# Shaping a minibinder against a YlxR domain-containing protein

The starting design is a helical minibinder of 93 residues that lays an acidic face against the basic strands and loops of its target, a YlxR domain-containing protein.

Target sequence: MKKHIPIRMCIVCKNRFEQNMLFRFKVVLGDIVPKAEHGRSGYLCQNCIEREDKVLQKAFSKICKNLNTKITQQGLKEIFLNGKD

Starting binder: PSLEELIDRVLSPENIKMAKKFAKKNGMTISKSDLKKIFKIAVKAVKEKGMDYDDALDYGFYMVVGKHSVNPPDMLYDLMEKQGISFDDLVNQ

The two are predicted to dock like this:
């Protein structure tokens, strides 16, 4: 078997996507980070990162009750687009 | 507790029923024996290859069942959470 591309579900819209089409993140001690050694991952699709702050906040609050930071579209874009490296 | 004992605790009768329901909904069949193999393969992938947890669980599921599904890691995490066991517990025994 040459290749296996996992299918994951966006935390906002619940639609299914190949993992490489999703922003991947982890929540470590209430902080959203693009990478960590251990822990369960969450996934956000490219359409949903464009959703309004209220929608994004609701989805992230559902997966972590004690977030240290306010969730905004701009903040998420900075994490996923600027912190990727 | 040993890895085998932790896996047995995760695989309560209720959890096996839930996993079988998940499999049926996605056009598959899965046994308790299959679920044990999935967790063992996933743990080995993390410990030997440094594989990310989600990828390891998906890999274990794929190697045993052989099909893509919506989100096997989420179902597998749910089984562990229902028994108060984390994947960290299995990896670090």
């Amino acid at each position: 078997m040459k290749k296996h591309i996992p299918i994951r579900m966006c935390i906002v819209c619940k639609n299914r996507f190949e993992q490489n089409m999703l922003f991947r993140f982890k929540v470590v001690l209430g902080d959203i980070v693009p990478k960590a050694e251990h822990g369960r991952s969450g996934y956000l699709c490219q359409n949903c990162i464009e959703r309004e702050d209220k929608v994004l906040q609701k989805a992230f609050s559902k997966i972590c009750k004690n977030l240290n930071t306010k969730i905004t579209q701009q903040g998420l874009k900075e994490i996923f687009l600027n912190g990727k490296d | 507790p040993s890895l085998e004992e932790l896996i047995d605790r995760v695989l309560s009768p209720e959890n096996i029923k839930m996993a079988k329901k998940f499999a049926k909904k996605n056009g598959m069949t899965i046994s308790k024996s299959d679920l044990k193999k999935i967790f063992k393969i996933a743990v080995k992938a993390v410990k030997e290859k440094g594989m990310d947890y989600d990828d390891a669980l998906d890999y274990g599921f794929y190697m045993v069942v052989g099909k893509h599904s919506v989100n096997p890691p989420d179902m597998l995490y749910d089984l562990m959470e229902k028994q108060g066991i984390s994947f960290d517990d299995l990896v670090n025994q």

Every structure and outcome here is computed rather than measured.

Binder helix 4 forms the core of the interface: D54 hydrogen-bonds to the target's R8, S41 and Y43, while D55 and D58 form salt bridges with that same arginine. Nearby, binder D52 pairs with target R24 and K26, and helix 5 meets target R40. All mutations are in the binder, and each trial is compared with the best design so far, called the reference.

## Trial 1

Is H68Q+D88L predicted to strengthen or weaken binding? Neither: predicted binding stays about the same, and the starting design remains the reference. In a binder loop, H68 rests against target H4, whereas Q68 hydrogen-bonds to it and touches target I7. On helix 6, L88 leans on target H38, which the aspartate only grazes. These added contacts bring no evident net benefit.

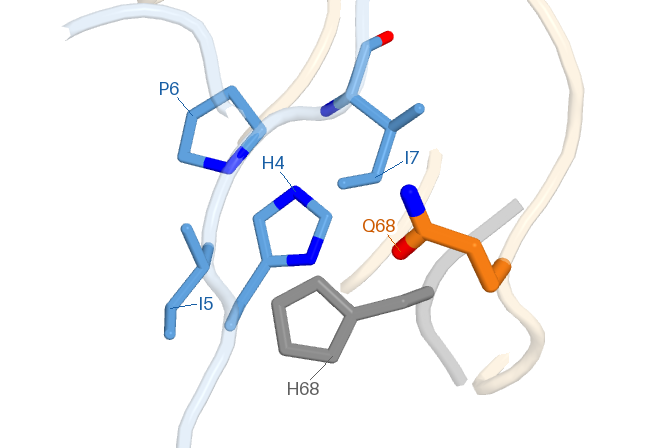
H68Q near target H4 and I7, with the old side chain gray, the new one orange and target residues blue. Throughout, dashed lines are the polar contacts of just the one model drawn; some don't hold up in repeat predictions, and the text doesn't count them.

## Trial 2

How does Y77A+D78S change affinity? It is predicted to lower it. On the reference's helix 5, Y77 lies against target R40 and D78 brushes it. The variant cannot be placed reliably, but removing both a ring and a negative charge plausibly leaves that arginine with less support.

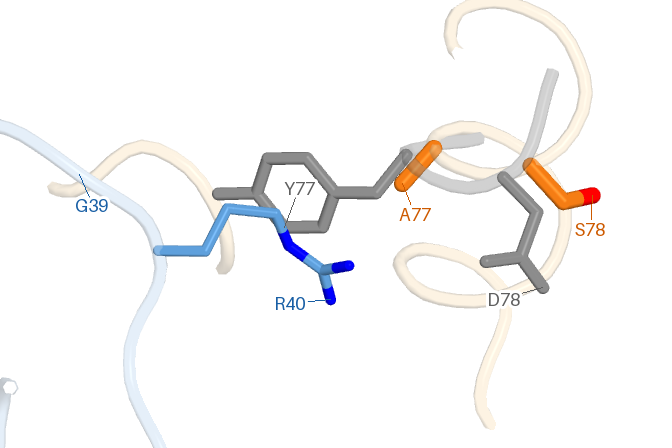
Y77A+D78S beside target G39 and R40.

## Trial 3

Is the D54E+Y62T variant predicted to bind more strongly? No, it is expected to bind more weakly. Glutamate lengthens the binder side chain that hydrogen-bonds to target S41 and Y43, and threonine removes the ring lying on target H4. Either helix 4 mutation could spoil the fit, though the variant's position is too uncertain to tell.

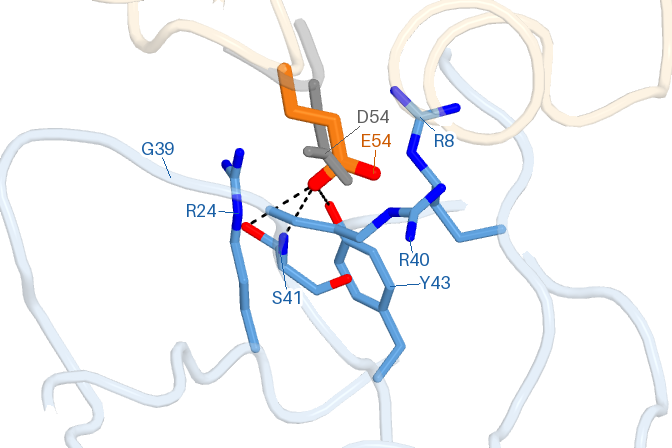
D54E among target R8, R24, S41 and Y43.

## Trial 4

Is D54E+D58N an upgrade over the reference? No, it is a predicted downgrade, with no dependable binding arrangement. Alongside the longer acid at binder position 54, asparagine removes the charge that D58 pairs with target R8. Losing that salt bridge may matter, but its cost cannot be separated from that of D54E.

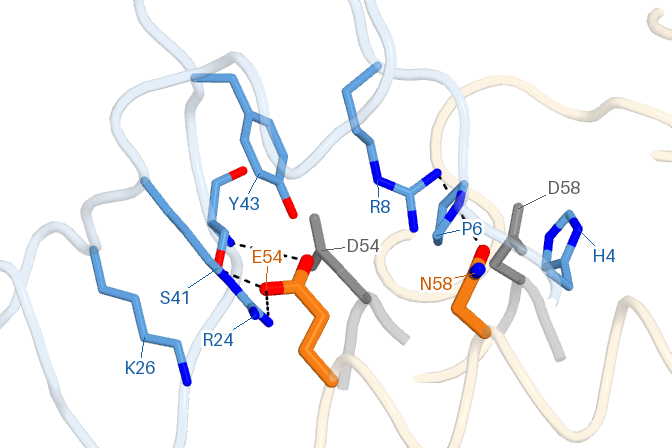
D54E+D58N with target H4, R8, S41 and Y43.

## Trial 5

Should D54P+D78E strengthen or weaken binding? The prediction is weaker binding. Proline has neither the carboxylate nor the backbone NH of binder D54, so it probably cannot reproduce the hydrogen bonds to target R8, S41 and Y43. D78E lengthens an acid at the edge of target R40. How this variant docks is unresolved.

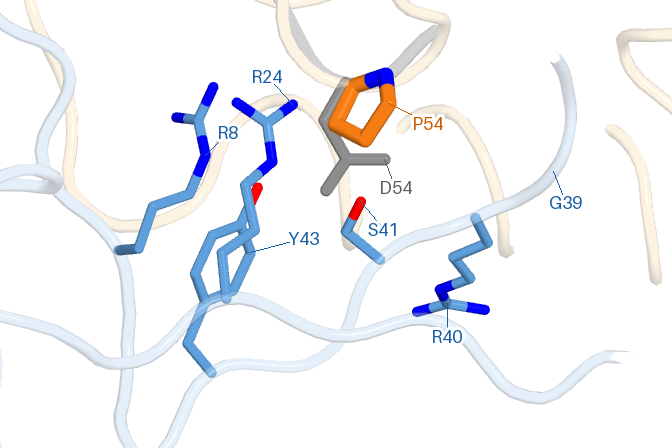
D54P, laid onto the reference's pose, near target R8, S41 and Y43.

## Trial 6

What does D52M+Y62F+H68N+Y77F do to affinity? It raises predicted affinity greatly, and this variant becomes the reference.

Binder loop residue 52 gives up its salt bridges to target R24 and K26 and, as methionine, lies against target K35 and E37. Binder D54 takes over both bridges while losing its hydrogen bond to target Y43, and binder Y53 gains a backbone hydrogen bond with target E37. Removing one acid may thus let its neighbour serve the same basic pair.

Meanwhile, binder F62 spreads across target K2, K3 and H4, the new N68 hydrogen-bonds to the backbone of target K3 and I5, and binder F77 covers target G39 as well as R40. No single mutation can claim the gain.

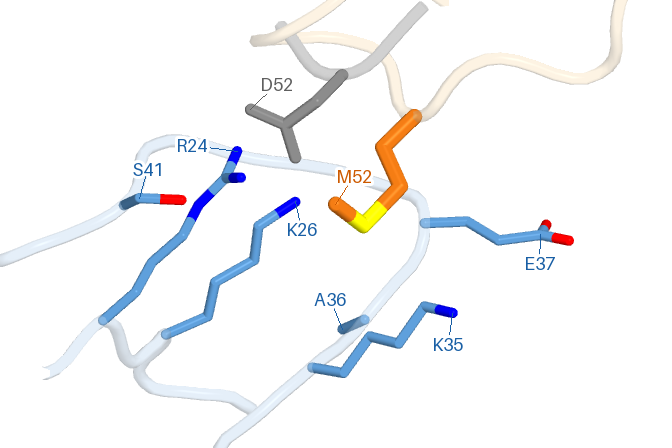
D52M with target R24, K26, K35 and E37.

## Trial 7

Is the N15S+D88L variant expected to bind more strongly? Yes, predicted binding improves, and both mutations are carried forward. Binder position 15, on helix 2, has no lasting target contact before or after, and position 88 only skims target H38 either way. The contacts do not explain this result, and D88L brings no net gain when paired with H68Q in trial 1.

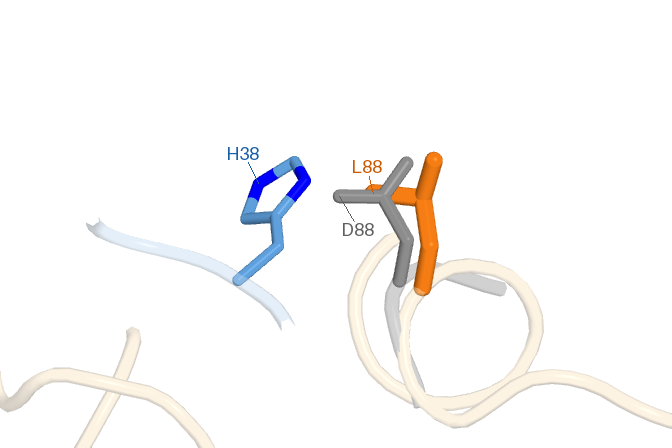
D88L beside target H38.

## Trial 8

Is Y53F+N71D an upgrade for binding? Yes, it is a predicted upgrade and becomes the reference. Binder loop residue 71 keeps its backbone hydrogen bond with target I7 and, now charged, adds a salt bridge to target R8. On helix 4, F53 loses tyrosine's hydrogen bond to target H38 but retains the ring contact. The new charge pair is a plausible contributor, and the hydroxyl seems dispensable.

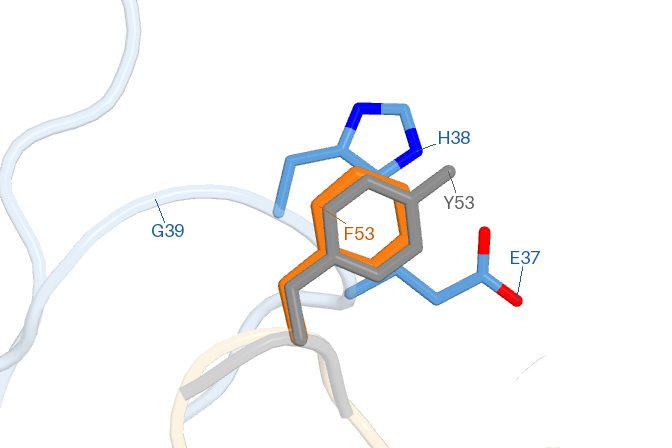
Y53F next to target E37, H38 and G39.

## Trial 9

Is F53I+D54E+V70E+F77Y predicted to strengthen or weaken binding? It is predicted to weaken it sharply. Binder I53 scarcely reaches target H38, and E54 keeps the salt bridge to target R24 but not K26. Binder Y77 loses target G39, while binder M52 leaves the target's K35–E37 stretch. A new salt bridge from binder loop residue E70 to target R16 apparently cannot make up for these losses.

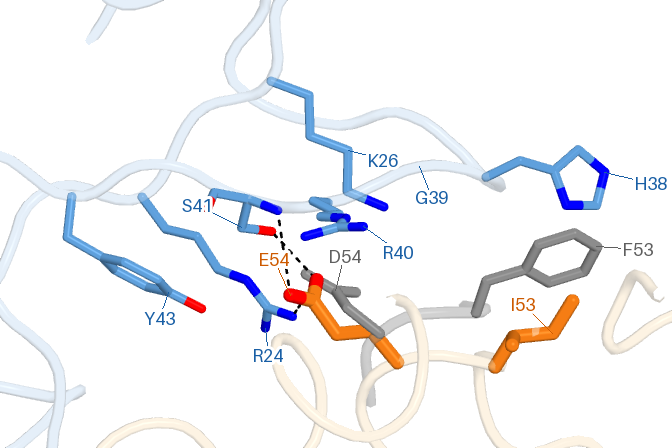
D54E+F53I among target R24, K26, H38 and S41.

## Trial 10

How does M52D+N68Y+D71N+F77Y change affinity? Computed affinity falls steeply. Binder D52 reclaims target R24 and K26 from binder D54, much as in the starting design. Tyrosine at binder position 68 loses the hydrogen bonds to the target's K3 and I5 backbone, binder N71 hardly meets target I7 and R8, and binder Y77 misses target G39. The damage seems spread across the interface.

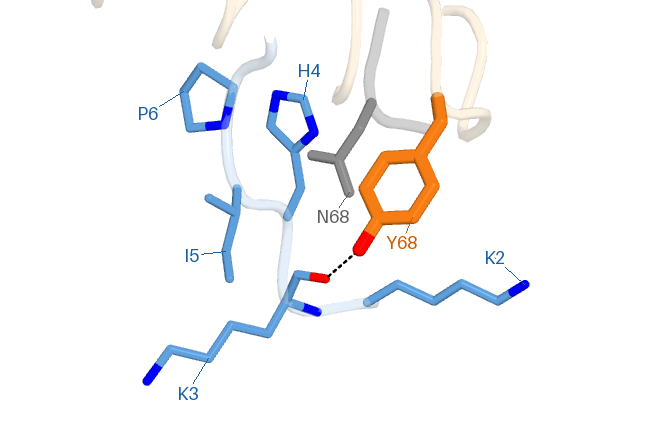
N68Y alongside target K3, H4 and I5.

## Trial 11

Is the F62Q+E81N variant predicted to bind more tightly? No, its modelled binding is far weaker. In the reference, F62 lies across the target's first four residues, and E81 on helix 5 forms a salt bridge with target R40. Neutral amides offer neither a broad nonpolar face nor a charge, a likely explanation, although no trustworthy placement emerges to check it against.

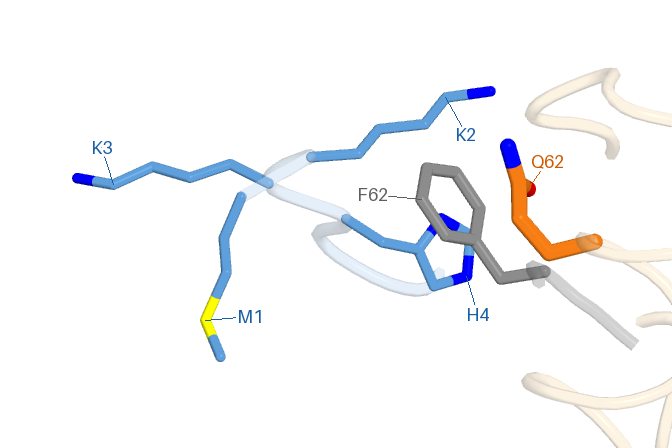
F62Q beside target M1, K2, K3 and H4.

## Trial 12

Is M52I+P72Q a step up from the reference? No, it is a large step down in predicted binding. Binder I52 touches target R24 instead of K35, A36 and E37, suggesting that a short, branched side chain cannot match methionine's reach. Binder D54 also loses target K26. On helix 5, P72Q gives up only a faint contact with target R8, but replacing proline could alter the local backbone too.

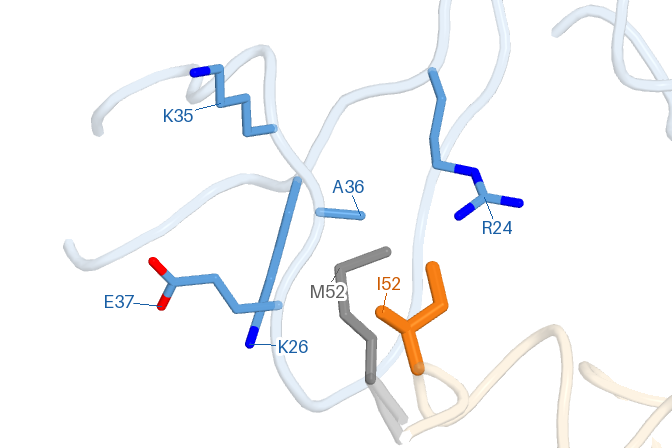
M52I with target R24, K35, A36 and E37.

## Trial 13

Would F53P+F62M strengthen or weaken binding? It is expected to weaken it greatly. Helix 4 loses the rings that rest on target H38 and on the target's N-terminal segment. Proline may also disturb the backbone hydrogen bond with target E37, though the modelled complex is too doubtful to show the new contacts.

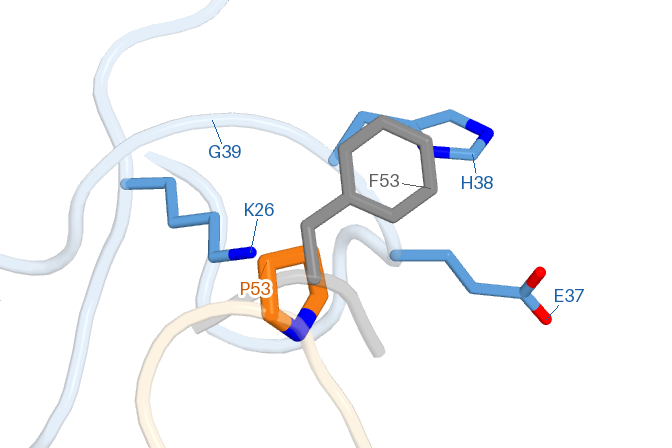
F53P near target E37, H38 and G39.

## Trial 14

What happens to affinity with N68H+D71N? Predicted affinity drops a long way. Both mutations restore starting residues. Binder H68 keeps the hydrogen bond to target I5 but loses the one to target K3, and binder N71 holds its backbone bond while forfeiting the salt bridge to target R8. Binder F62 also slips off target K3. Together, these small chemical changes appear to loosen the grip on the target's N-terminal stretch.

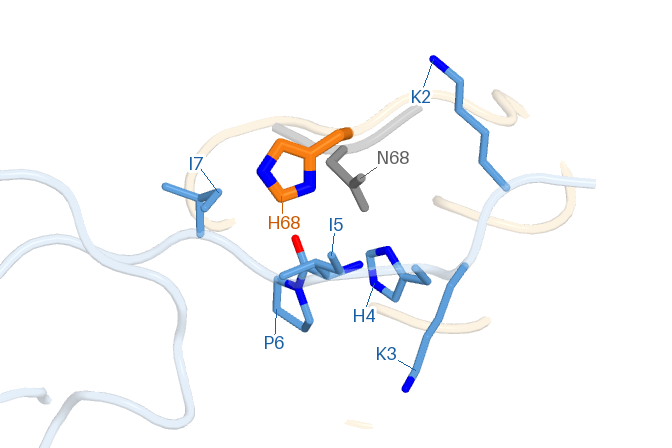
N68H alongside target K3, H4 and I5.

## Trial 15

Is the D58Y+F77Q variant predicted to bind more strongly? No, it is predicted to bind much more weakly. Binder Y58 contacts target H4, P6 and R8 and hydrogen-bonds to the target's I7 backbone, but sacrifices the salt bridge to R8. Binder Q77 gains a hydrogen bond to target R40 while losing target G39, and binder M52 leaves its patch. The new contacts seem a poor trade for the lost charge pair and packing.

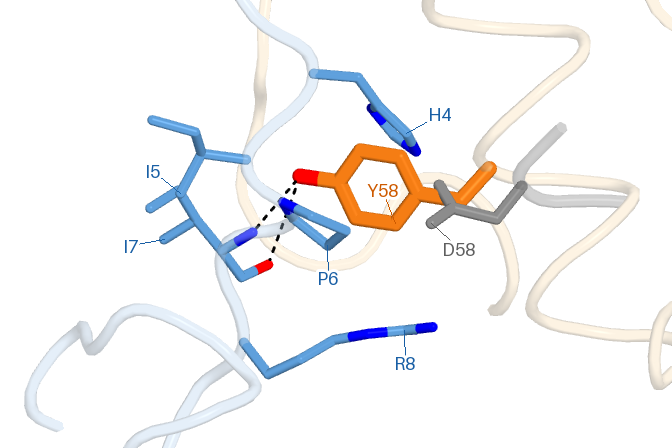
D58Y among target H4, P6, I7 and R8.

## Trial 16

Is D55S+F62I+V70E+D71L an upgrade over the reference? No, it is a severe predicted downgrade. D55S and D71L remove the acids paired with target R24 and R8, F62I removes the ring on the target's N-terminus, and V70E puts a charge where valine meets target I7 and R16. Any of these could contribute, and the variant's own contacts cannot be read with confidence.

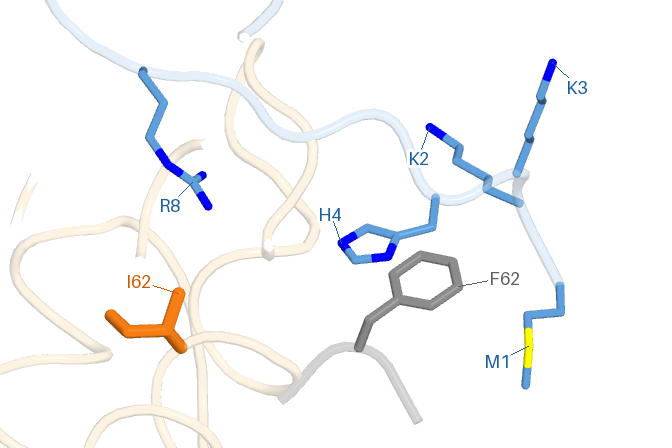
F62I, laid onto the reference's pose, near target M1, K2, K3 and H4.

## What this target wants from a binder

The best design comes from trial 8 and carries N15S+D52M+Y53F+Y62F+H68N+N71D+Y77F+D88L. Its interface is confidently modelled, and its predicted binding is far better than the starting design's.

Final binder: PSLEELIDRVLSPESIKMAKKFAKKNGMTISKSDLKKIFKIAVKAVKEKGMMFDDALDYGFFMVVGKNSVDPPDMLFDLMEKQGISFLDLVNQ

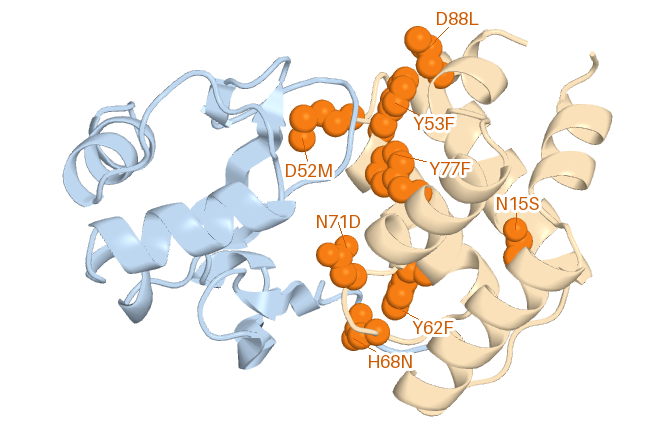
The whole final complex, with the target pale blue, the binder pale orange and side chains that differ from the start as orange spheres.

The predictions favor acids placed against the target's basic residues: binder D54 and D55 at target R24, with D54 also reaching target K26; binder D58 and D71 at target R8; and binder D74, D78 and E81 around target R40. Among these charges they favor nonpolar surfaces, with binder M52 along target K35–E37 and phenylalanines at binder positions 53, 62 and 77 on target H38, M1–H4 and G39–R40, respectively. A small amide at binder position 68 suits the backbone of target K3 and I5.

Because the mutations come in groups, each individual preference is an inference. With that caution, the predictions argue against an acid or a branched side chain at binder position 52, glutamate or proline at 54, a bulky ring at 68, loss of charge at 58 or 71, and loss of the rings at 53, 62 and 77.